Designing a nanobody against YhbY

The site on YhbY, a ribosome assembly RNA-binding protein from Gammaproteobacteria, poses a problem of mixed chemistry. Its helices place small or aliphatic residues (V34, A61, L62, A69) among charged ones (E31, D38, R65, E68), with R86 on a nearby loop. A binder has to cover nonpolar surface while leaving the charged groups with either a partner or access to water. All structures and outcomes here are computational predictions, and none comes from an assay.

Target sequence: MELSERQKRYLRALGHRLQPVVRLGAAGASEAVVQELDRALAHHELLKVKVRAADRRQRDALLARLCEATGAALVLRIGHTALLYRPRPEDPRIKLPPP

Starting nanobody: QVQLQESGGGLVQAGGSLRLSCAASGNISSLPLMGWYRQAPGKERELVASITSSGYRKYADSVKGRFTISRDNAKNTVYLQMNSLKPEDTAVYYCAAVSSFRGDRPVYGPEGMDYWGQGTQVTVSS

Folding the sequences together gives this model.
């Protein structure tokens, strides 16, 4: 999924005060983690995850893997927290501005 | 262990439709990702469509608007509805599934799939 910078800014503002709803541990992108994230995205569309990884490269690789597996867009990453977005396919709750 | 069996392939004229089915021996609700791949003669196996356990769908650009993937967890089956078929859709179609996402394999590449069906031939005549 591709988001414009305008759309990312809008989503960052919406997600500013969100608390992480999924925690990703050292196990990485296990099937259970992917299914949990997939379900959370179907329910929330915009959510934060907390990522425990040994270093920045490992964290970034894990996030990229999870986004690839779920179809989510990475909107923002600060430290161990990432903001992810995936609209519901037919009735998105979040109305994005035009690109 | 999951076993996958495709059915519904065959010969069809261009513009026609086919529906492929993939019956699973295991509970497909525990599989985070399932999909359909195809392999034409002389080409590599390529992703056609995928579906997550929550129903999020992804399609190859070449089939968008013509093919629809769906799943029926009660029947333990994944479907591929193929409309407006073209001769270039001729290939062996394989059902595939992921049970784990190993970090050293592409998610949507053939190397990323843990289970494969035997394949079903689809031939689209002009």
């Amino acid at each position: 999924m591709e988001l414009s910078e305008r759309q990312k800014r809008y989503l960052r503002a919406l997600g500013h005060r969100l608390q992480p709803v999924v925690r990703l541990g050292a196990a990485g992108a296990s099937e259970a983690v992917v299914q949990e994230l997939d379900r959370a995205l179907a329910h929330h569309e915009l959510l934060k995850v907390k990522v425990r990884a040994a270093d920045r490269r490992q964290r970034d690789a894990l996030l990229a893997r999870l986004c690839e597996a779920t179809g989510a867009a990475l909107v923002l990453r600060i430290g161990h927290t990432a903001l992810l977005y995936r609209p519901r396919p037919e009735d998105p709750r979040i109305k994005l501005p035009p690109p | 262990q999951v076993q996958l069996q495709e059915s519904g392939g065959g010969l069809v004229q261009a513009g026609g439709s086919l529906r492929l089915s993939c019956a699973a021996s295991g509970n497909i609700s525990s599989l985070p990702l399932m999909g359909w791949y195809r392999q034409a003669p002389g080409k590599e196996r390529e992703l056609v469509a995928s579906i997550t356990s929550s129903g999020y769908r992804k399609y190859a650009d070449s089939v968008k608007g013509r093919f629809t993937i769906s799943r029926d967890n009660a029947k333990n089956t994944v479907y591929l509805q193929m409309n407006s078929l073209k001769p270039e859709d001729t290939a062996v179609y394989y059902c595939a599934a992921v049970s784990s996402f190993r970090g050293d394999r592409p998610v949507y590449g053939p190397e990323g799939m843990d289970y494969w069906g035997q394949g079903t031939q689809v031939t689209v005549s002009s």

Residues are numbered sequentially along each chain, without an antibody numbering scheme. In the starting model, the binder's CDR1 lies against target E31, V34 and Q35, its CDR2 surrounds D38 and reaches R86, and its CDR3 runs along R65, E68 and A69. Each variant is made from the best design so far, the current lead, and compared with it. Mutations are always in the binder, and the residues they contact belong to the target.

1. The first variant combines L to I at position 31 in CDR1 with G to K at position 103 in CDR3. L31 only grazes Q35, and G103 only grazes R65. The variant is predicted to bind more tightly and becomes the current lead. The new side chains are just as peripheral, and binder Y56 loses its contact with G71, so the contacts explain neither the gain nor which mutation supplies it.

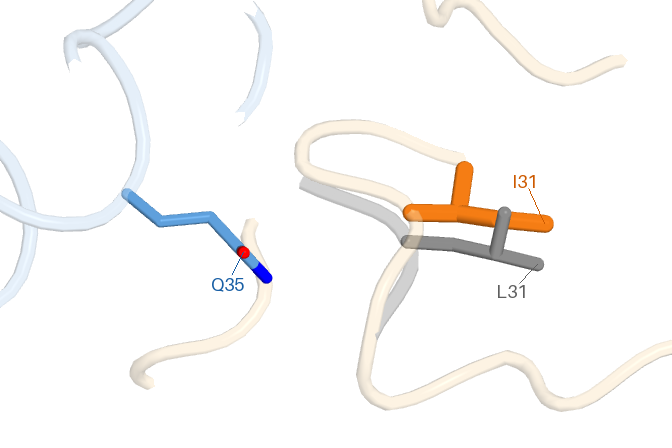
L to I at position 31 beside target Q35, with the old side chain in gray, the new one in orange and the target in blue. Only one of the repeated predictions is pictured each time, with dashes for its possible hydrogen bonds; the text follows the consensus of the predictions, so the two can differ.

2. Position 103 changes again, from K to Y, replacing a lysine that hardly reaches R65. The mutation is predicted to be helpful and is carried forward. Y103 lies against Q58, A61 and L62 and hydrogen-bonds to Q58, while binder F101 picks up contact with A29. Tyrosine probably suits this patch because its ring covers nonpolar helix surface and its hydroxyl can pair with the glutamine.

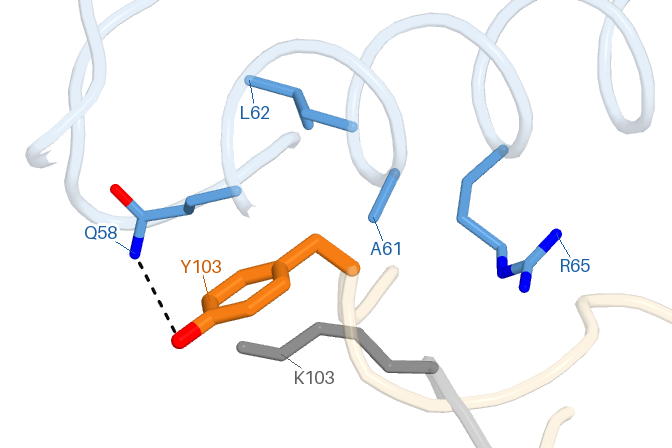
K to Y at position 103, with target Q58, A61, L62 and R65.

3. F to K at position 101 replaces a CDR3 ring that rests on A29, V34 and A69 and whose backbone hydrogen-bonds to that of A29. This variant is far less likely to bind, by the model, and is dropped. No reliable binding geometry emerges. The likely cause is the exchange of a broad hydrophobic ring for a charge that is costly to bury among alanine and valine.

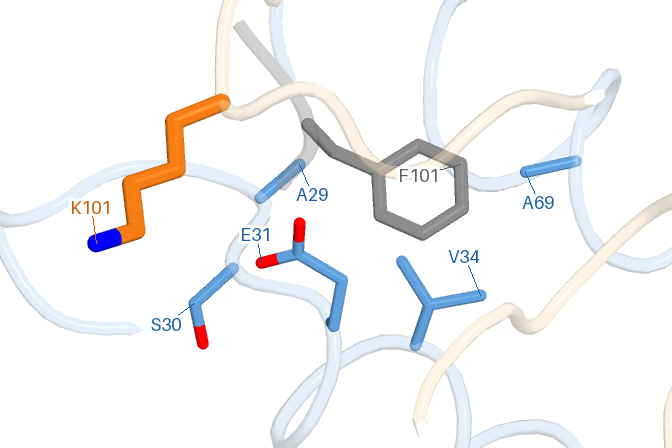
F to K at position 101, with target A29, S30, E31, V34 and A69.

4. P to I at position 32 alters a CDR1 residue that sits against E31, V34 and Q35. Predicted binding is tighter, and the variant takes over as the current lead. I32 keeps the same three neighbors. Around it, binder I31 gains a backbone hydrogen bond to Q35, F101 reaches L62, and S53 now bonds to D38 through its backbone instead of its side chain. Removing proline may let the loop settle better, or a larger nonpolar side chain may fit the surface more fully.

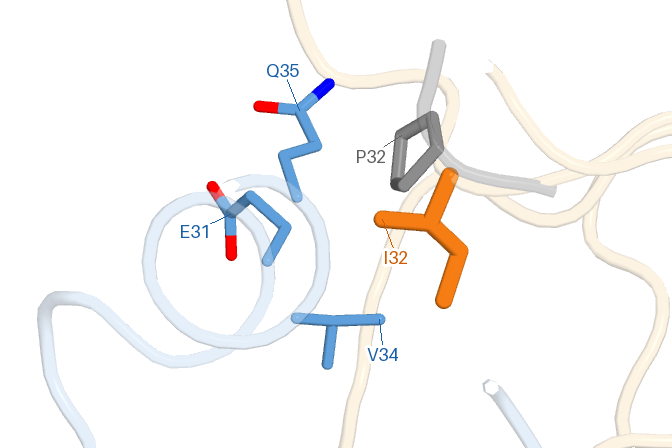
P to I at position 32, with target E31, V34 and Q35.

5. This variant pairs S to R at position 54 in CDR2 with V to K at position 107 in CDR3. S54 hydrogen-bonds to D38 and R86, while V107 lies on E68 and A69 with a backbone hydrogen bond to E68. The pair is predicted to be very harmful and is not kept. R54 forms a salt bridge with D38 and K107 makes a backbone hydrogen bond to R65, but the binder shifts and CDR1 loses its hydrogen bonds to Q35. Long cationic side chains may not fit where compact ones did, though either mutation could be responsible.

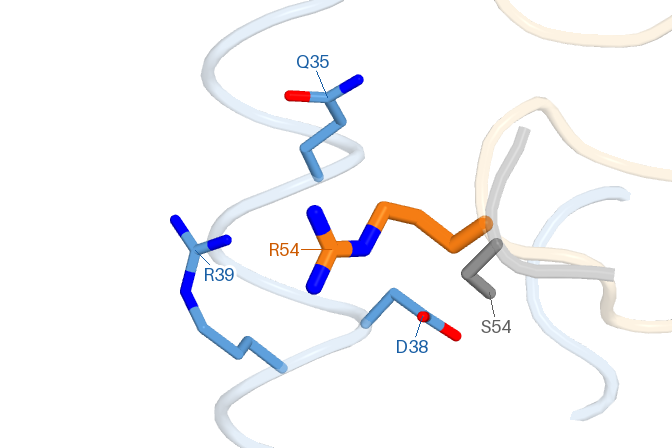
S to R at position 54, with target Q35, D38 and R39 and the old binder superposed on the new pose.

6. I to Y at position 32 comes together with S to P at position 53 in CDR2. I32 touches E31, V34 and Q35, and the backbone of S53 hydrogen-bonds to D38. The variant is more likely to bind, by the model, and both mutations enter the current lead. Y32 covers E31, V34 and A69, while P53, lacking a backbone NH, only brushes D38. The ring could add useful packing or the proline could stiffen CDR2, and this comparison cannot separate the two.

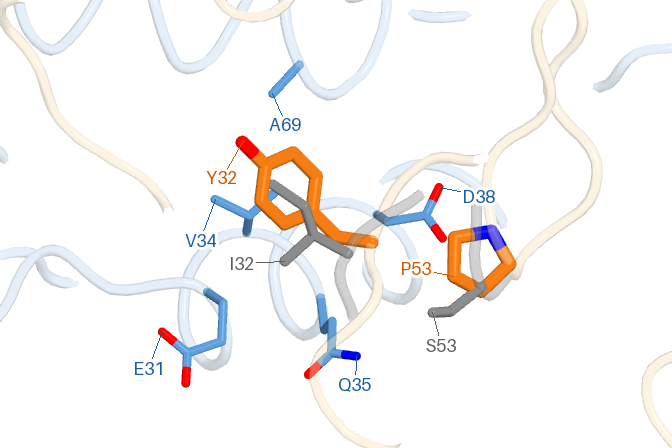
I to Y at position 32 and S to P at position 53, with target E31, V34, Q35, D38 and A69.

7. Y to I at position 32 removes the ring from E31, V34 and A69 while leaving P53 in place. The reversal is predicted to be harmless, with no clear gain, so Y32 stays. I32 touches Q35 in place of A69, and binder F101 loses contact with target S30. Since isoleucine does about as well, the preceding gain probably owes more to P53, perhaps through loop shape.

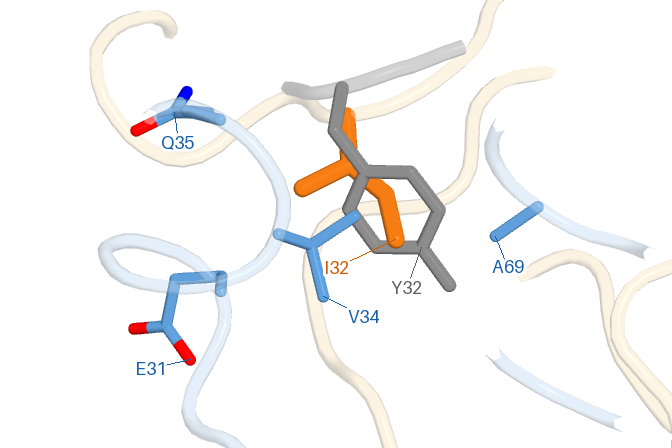
Y to I at position 32, with target E31, V34, Q35 and A69.

8. Y to F at position 32 takes only the hydroxyl off the ring that covers E31, V34 and A69. Predicted binding is essentially unchanged, and the current lead stands. F32 has the same partners. This position appears to need nonpolar bulk near V34, with little use for the hydroxyl.

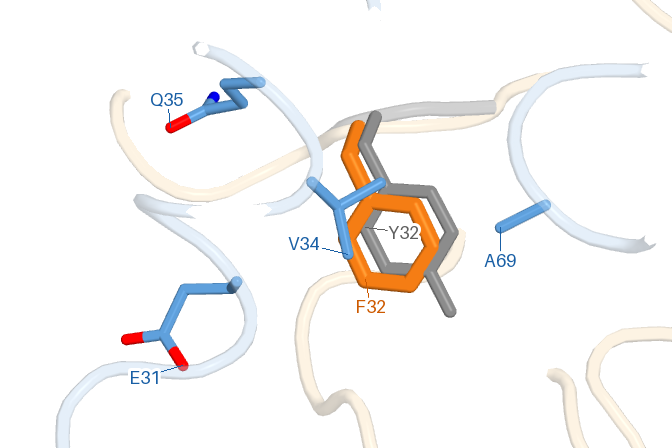
Y to F at position 32, with target E31, V34, Q35 and A69.

9. Y to K at position 103 replaces the tyrosine that lies on Q58, A61 and L62, hydrogen-bonds to Q58 and makes a backbone hydrogen bond to R65. The variant is predicted to bind much more weakly and is discarded. K103 merely skims R65. Binder Y32 finds extra contacts, but S29 and I31 lose their backbone hydrogen bonds to Q35. The tyrosine seems to steady the binder as a whole, with effects that reach CDR1.

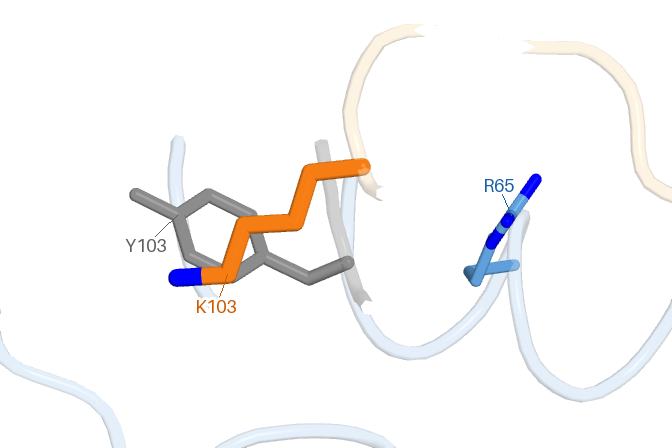
Y to K at position 103, with target R65 and the old binder superposed on the new pose.

10. Y to D at position 56 in CDR2 is combined with F to Y at position 101. Y56 rests on G71 and R86, and F101 now sits among target S30, V34, L62, R65 and L66. By the model, this variant is far less likely to bind, and it is set aside. It has no dependable placement on the target. Aspartate gives up a ring's packing, and Y101 may push a hydroxyl into a largely nonpolar pocket; either could account for the loss.

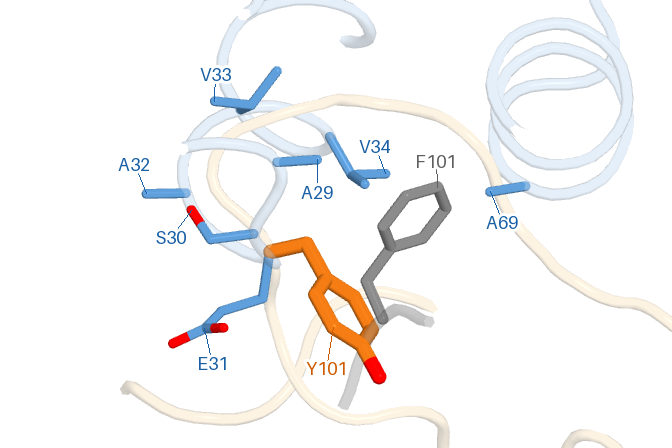
F to Y at position 101, superposed on the earlier design's pose, with target residues including A29, S30, V34 and A69.

11. Y to W at position 56 accompanies Y to K at position 103. The first tyrosine contacts G71 and R86, and the second Q58, A61, L62 and R65. Much weaker binding is predicted, so neither mutation is kept. W56 holds its neighbors and adds T70, but K103 scarcely meets R65, and CDR1 again loses its hydrogen bonds to Q35. The lysine alone causes a large loss in variant 9, making it the likely culprit.

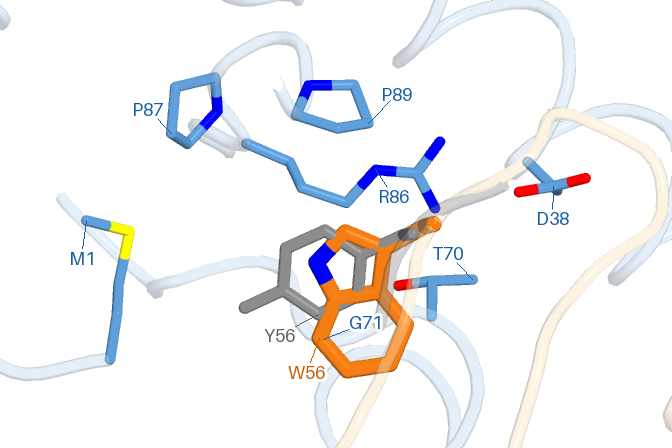
Y to W at position 56, with target residues including T70, G71, R86 and P89.

12. Both mutations here lie in CDR2: T to K at position 52 and Y to L at position 56. T52 hydrogen-bonds to D38, and Y56 leans on G71 and R86. The combination is predicted to be severely harmful and is dropped. The model finds no convincing complex. Lysine complements D38 in charge but may be too long for threonine's place, and leucine lacks a flat face to lay against R86. Their separate effects are unknown.

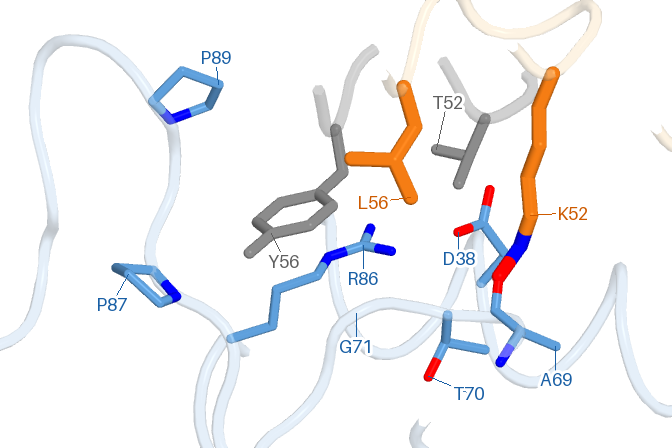
T to K at position 52 and Y to L at position 56, with target residues including D38, G71 and R86.

13. V to T at position 107 swaps a methyl for a hydroxyl in the residue that packs against E68 and A69. The variant is predicted to bind far more weakly, leaving the current lead in place. T107 keeps the backbone hydrogen bond to E68 and adds one from its side chain, but no longer packs against that residue, and binder Y32 moves off E31. Because the two side chains are similar in shape, the loss suggests that nonpolar contact is worth more here than an extra hydrogen bond.

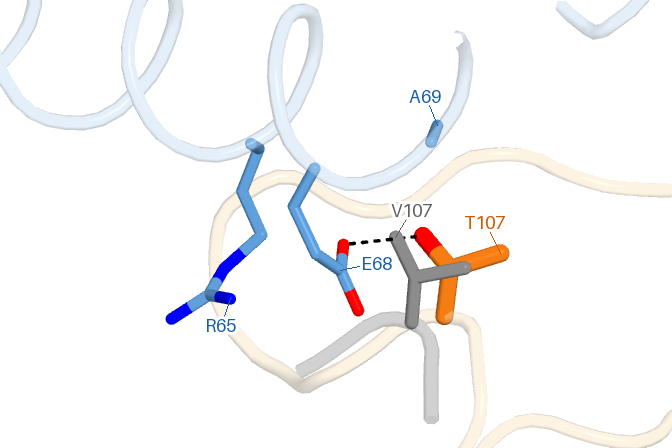
V to T at position 107, with target R65, E68 and A69.

14. Y to W at position 56 is now made alone, enlarging the ring on G71 and R86. It is predicted to be harmless but no better, and Y56 is retained. W56 touches both residues and T70 as well. Either aromatic face seems to serve, which supports blaming K103 in variant 11.

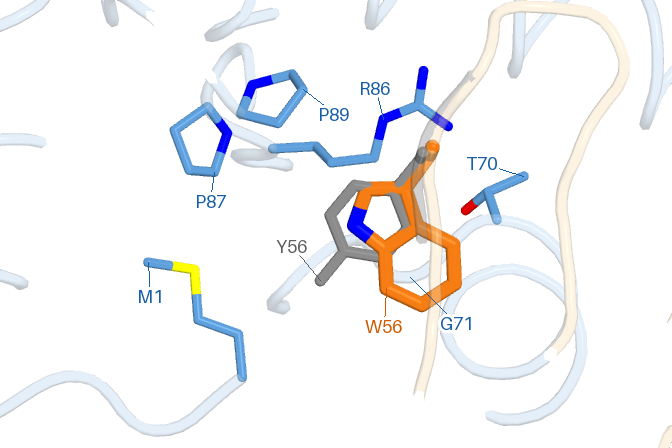
Y to W at position 56, with target M1, T70, G71, R86, P87 and P89.

15. F to L at position 101 is paired with P to I at position 106, both in CDR3. F101 contacts target S30, V34, L62, R65 and L66, whereas P106 only brushes R65 and E68. The model makes this variant much less likely to bind, and it is rejected. No trustworthy pose remains. Leucine may underfill the pocket, or losing proline may loosen the loop.

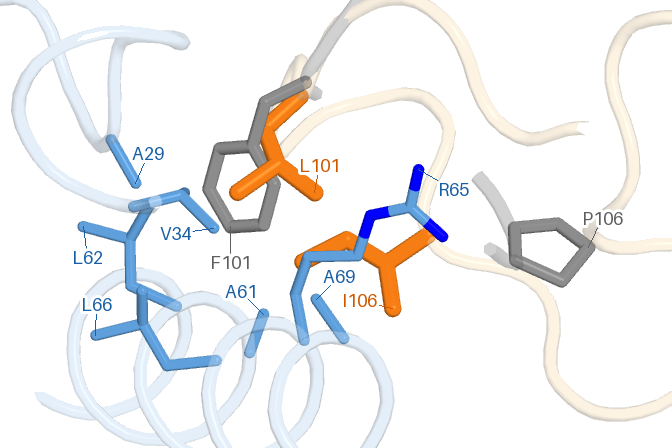
F to L at position 101 and P to I at position 106, with target residues including V34, L62, R65, L66 and A69.

16. T to N at position 52 joins V to L at position 107. T52 hydrogen-bonds to D38, and V107 sits on E68 and A69. These mutations are predicted to be very harmful together and are not carried forward. The binder's position becomes uncertain. Each mutation keeps the general polarity but replaces a beta-branched side chain with a longer one, so poor fit at either site is plausible.

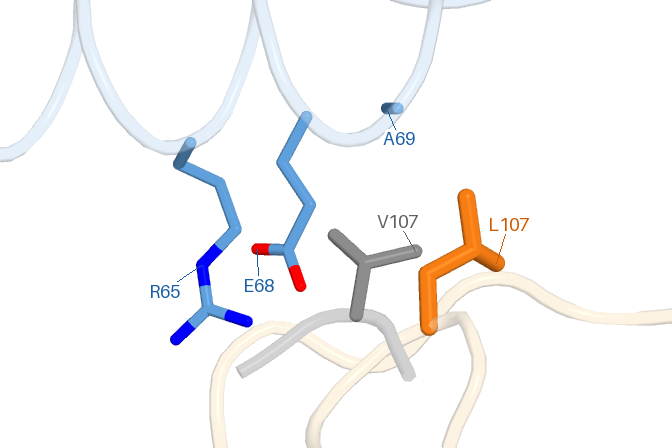
V to L at position 107, with target R65, E68 and A69.

17. Y to G at position 103 restores the starting residue, removing the side chain that meets Q58, A61 and L62. Predicted binding is far weaker, and the tyrosine stays. G103 makes only glancing contact with R65, and binder S29 loses its hydrogen bond to Q35. Since glycine and lysine both fall well short, the missing tyrosine is a better explanation than lysine's charge.

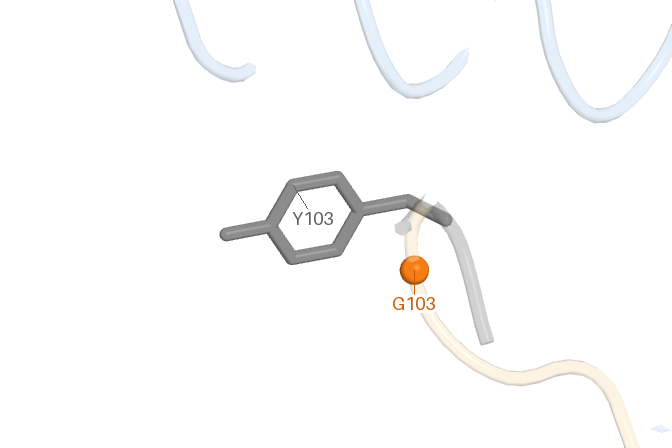
Y to G at position 103, with the old binder superposed on the new pose and no target residue near enough to draw.

18. G to M at position 55 in CDR2 is combined with Y to W at position 108 in CDR3. G55 lies just within reach of P89, and Y108 rests on E68. The variant is far less likely to bind, by the model, and the current lead is unchanged. M55 finds no stable partner. W108 stays on E68 and hydrogen-bonds to its backbone, but CDR1 loses contact with E31 and a hydrogen bond to Q35. The CDR2 turn may need glycine, or the larger ring may displace the binder.

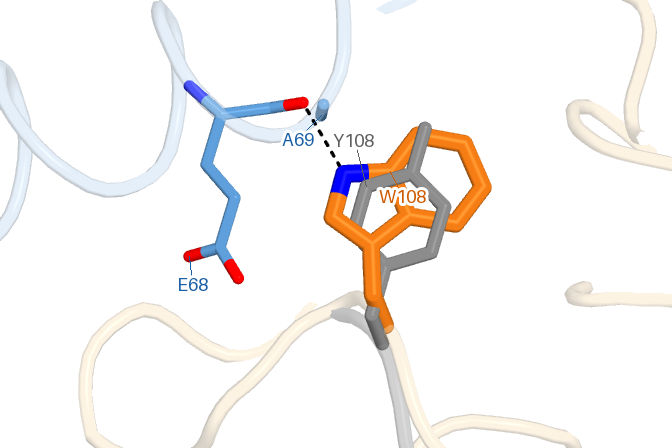
Y to W at position 108, with target E68 and A69.

The best design overall is variant 6, which differs from the start by I31, Y32, P53 and Y103. It is predicted to bind far more tightly than the starting nanobody, with a confidently modelled interface.

Final sequence: QVQLQESGGGLVQAGGSLRLSCAASGNISSIYLMGWYRQAPGKERELVASITPSGYRKYADSVKGRFTISRDNAKNTVYLQMNSLKPEDTAVYYCAAVSSFRYDRPVYGPEGMDYWGQGTQVTVSS

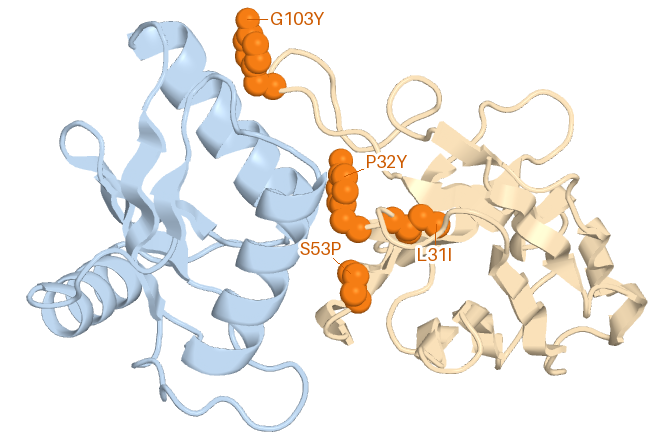
The final complex, with the target in pale blue, the binder in pale orange and the side chains that differ from the start as orange spheres.

For this target, the predictions favor two aromatic anchors in CDR3: F101 in the pocket formed by target V34, L62 and L66, and Y103 across target Q58, A61 and L62. They also favor a compact nonpolar valine at binder position 107, against target E68 and A69. Position 32 is more tolerant, accepting I, F or Y over target V34, while the nearby CDR1 backbone bonds to Q35. In CDR2, the favored arrangement has small hydroxyl side chains at positions 52 and 54 bonding to target D38, proline at 53, and Y or W at 56 against target R86. The case for T52 and S54 is less direct, since they are replaced only in paired mutations.

The predictions argue against lysine at 101, loss of the ring at 103, and a hydroxyl at 107. They give no support to adding long cationic side chains simply because D38 and E68 are acidic. On this surface, a new salt bridge or hydrogen bond appears to be a poor trade for close packing.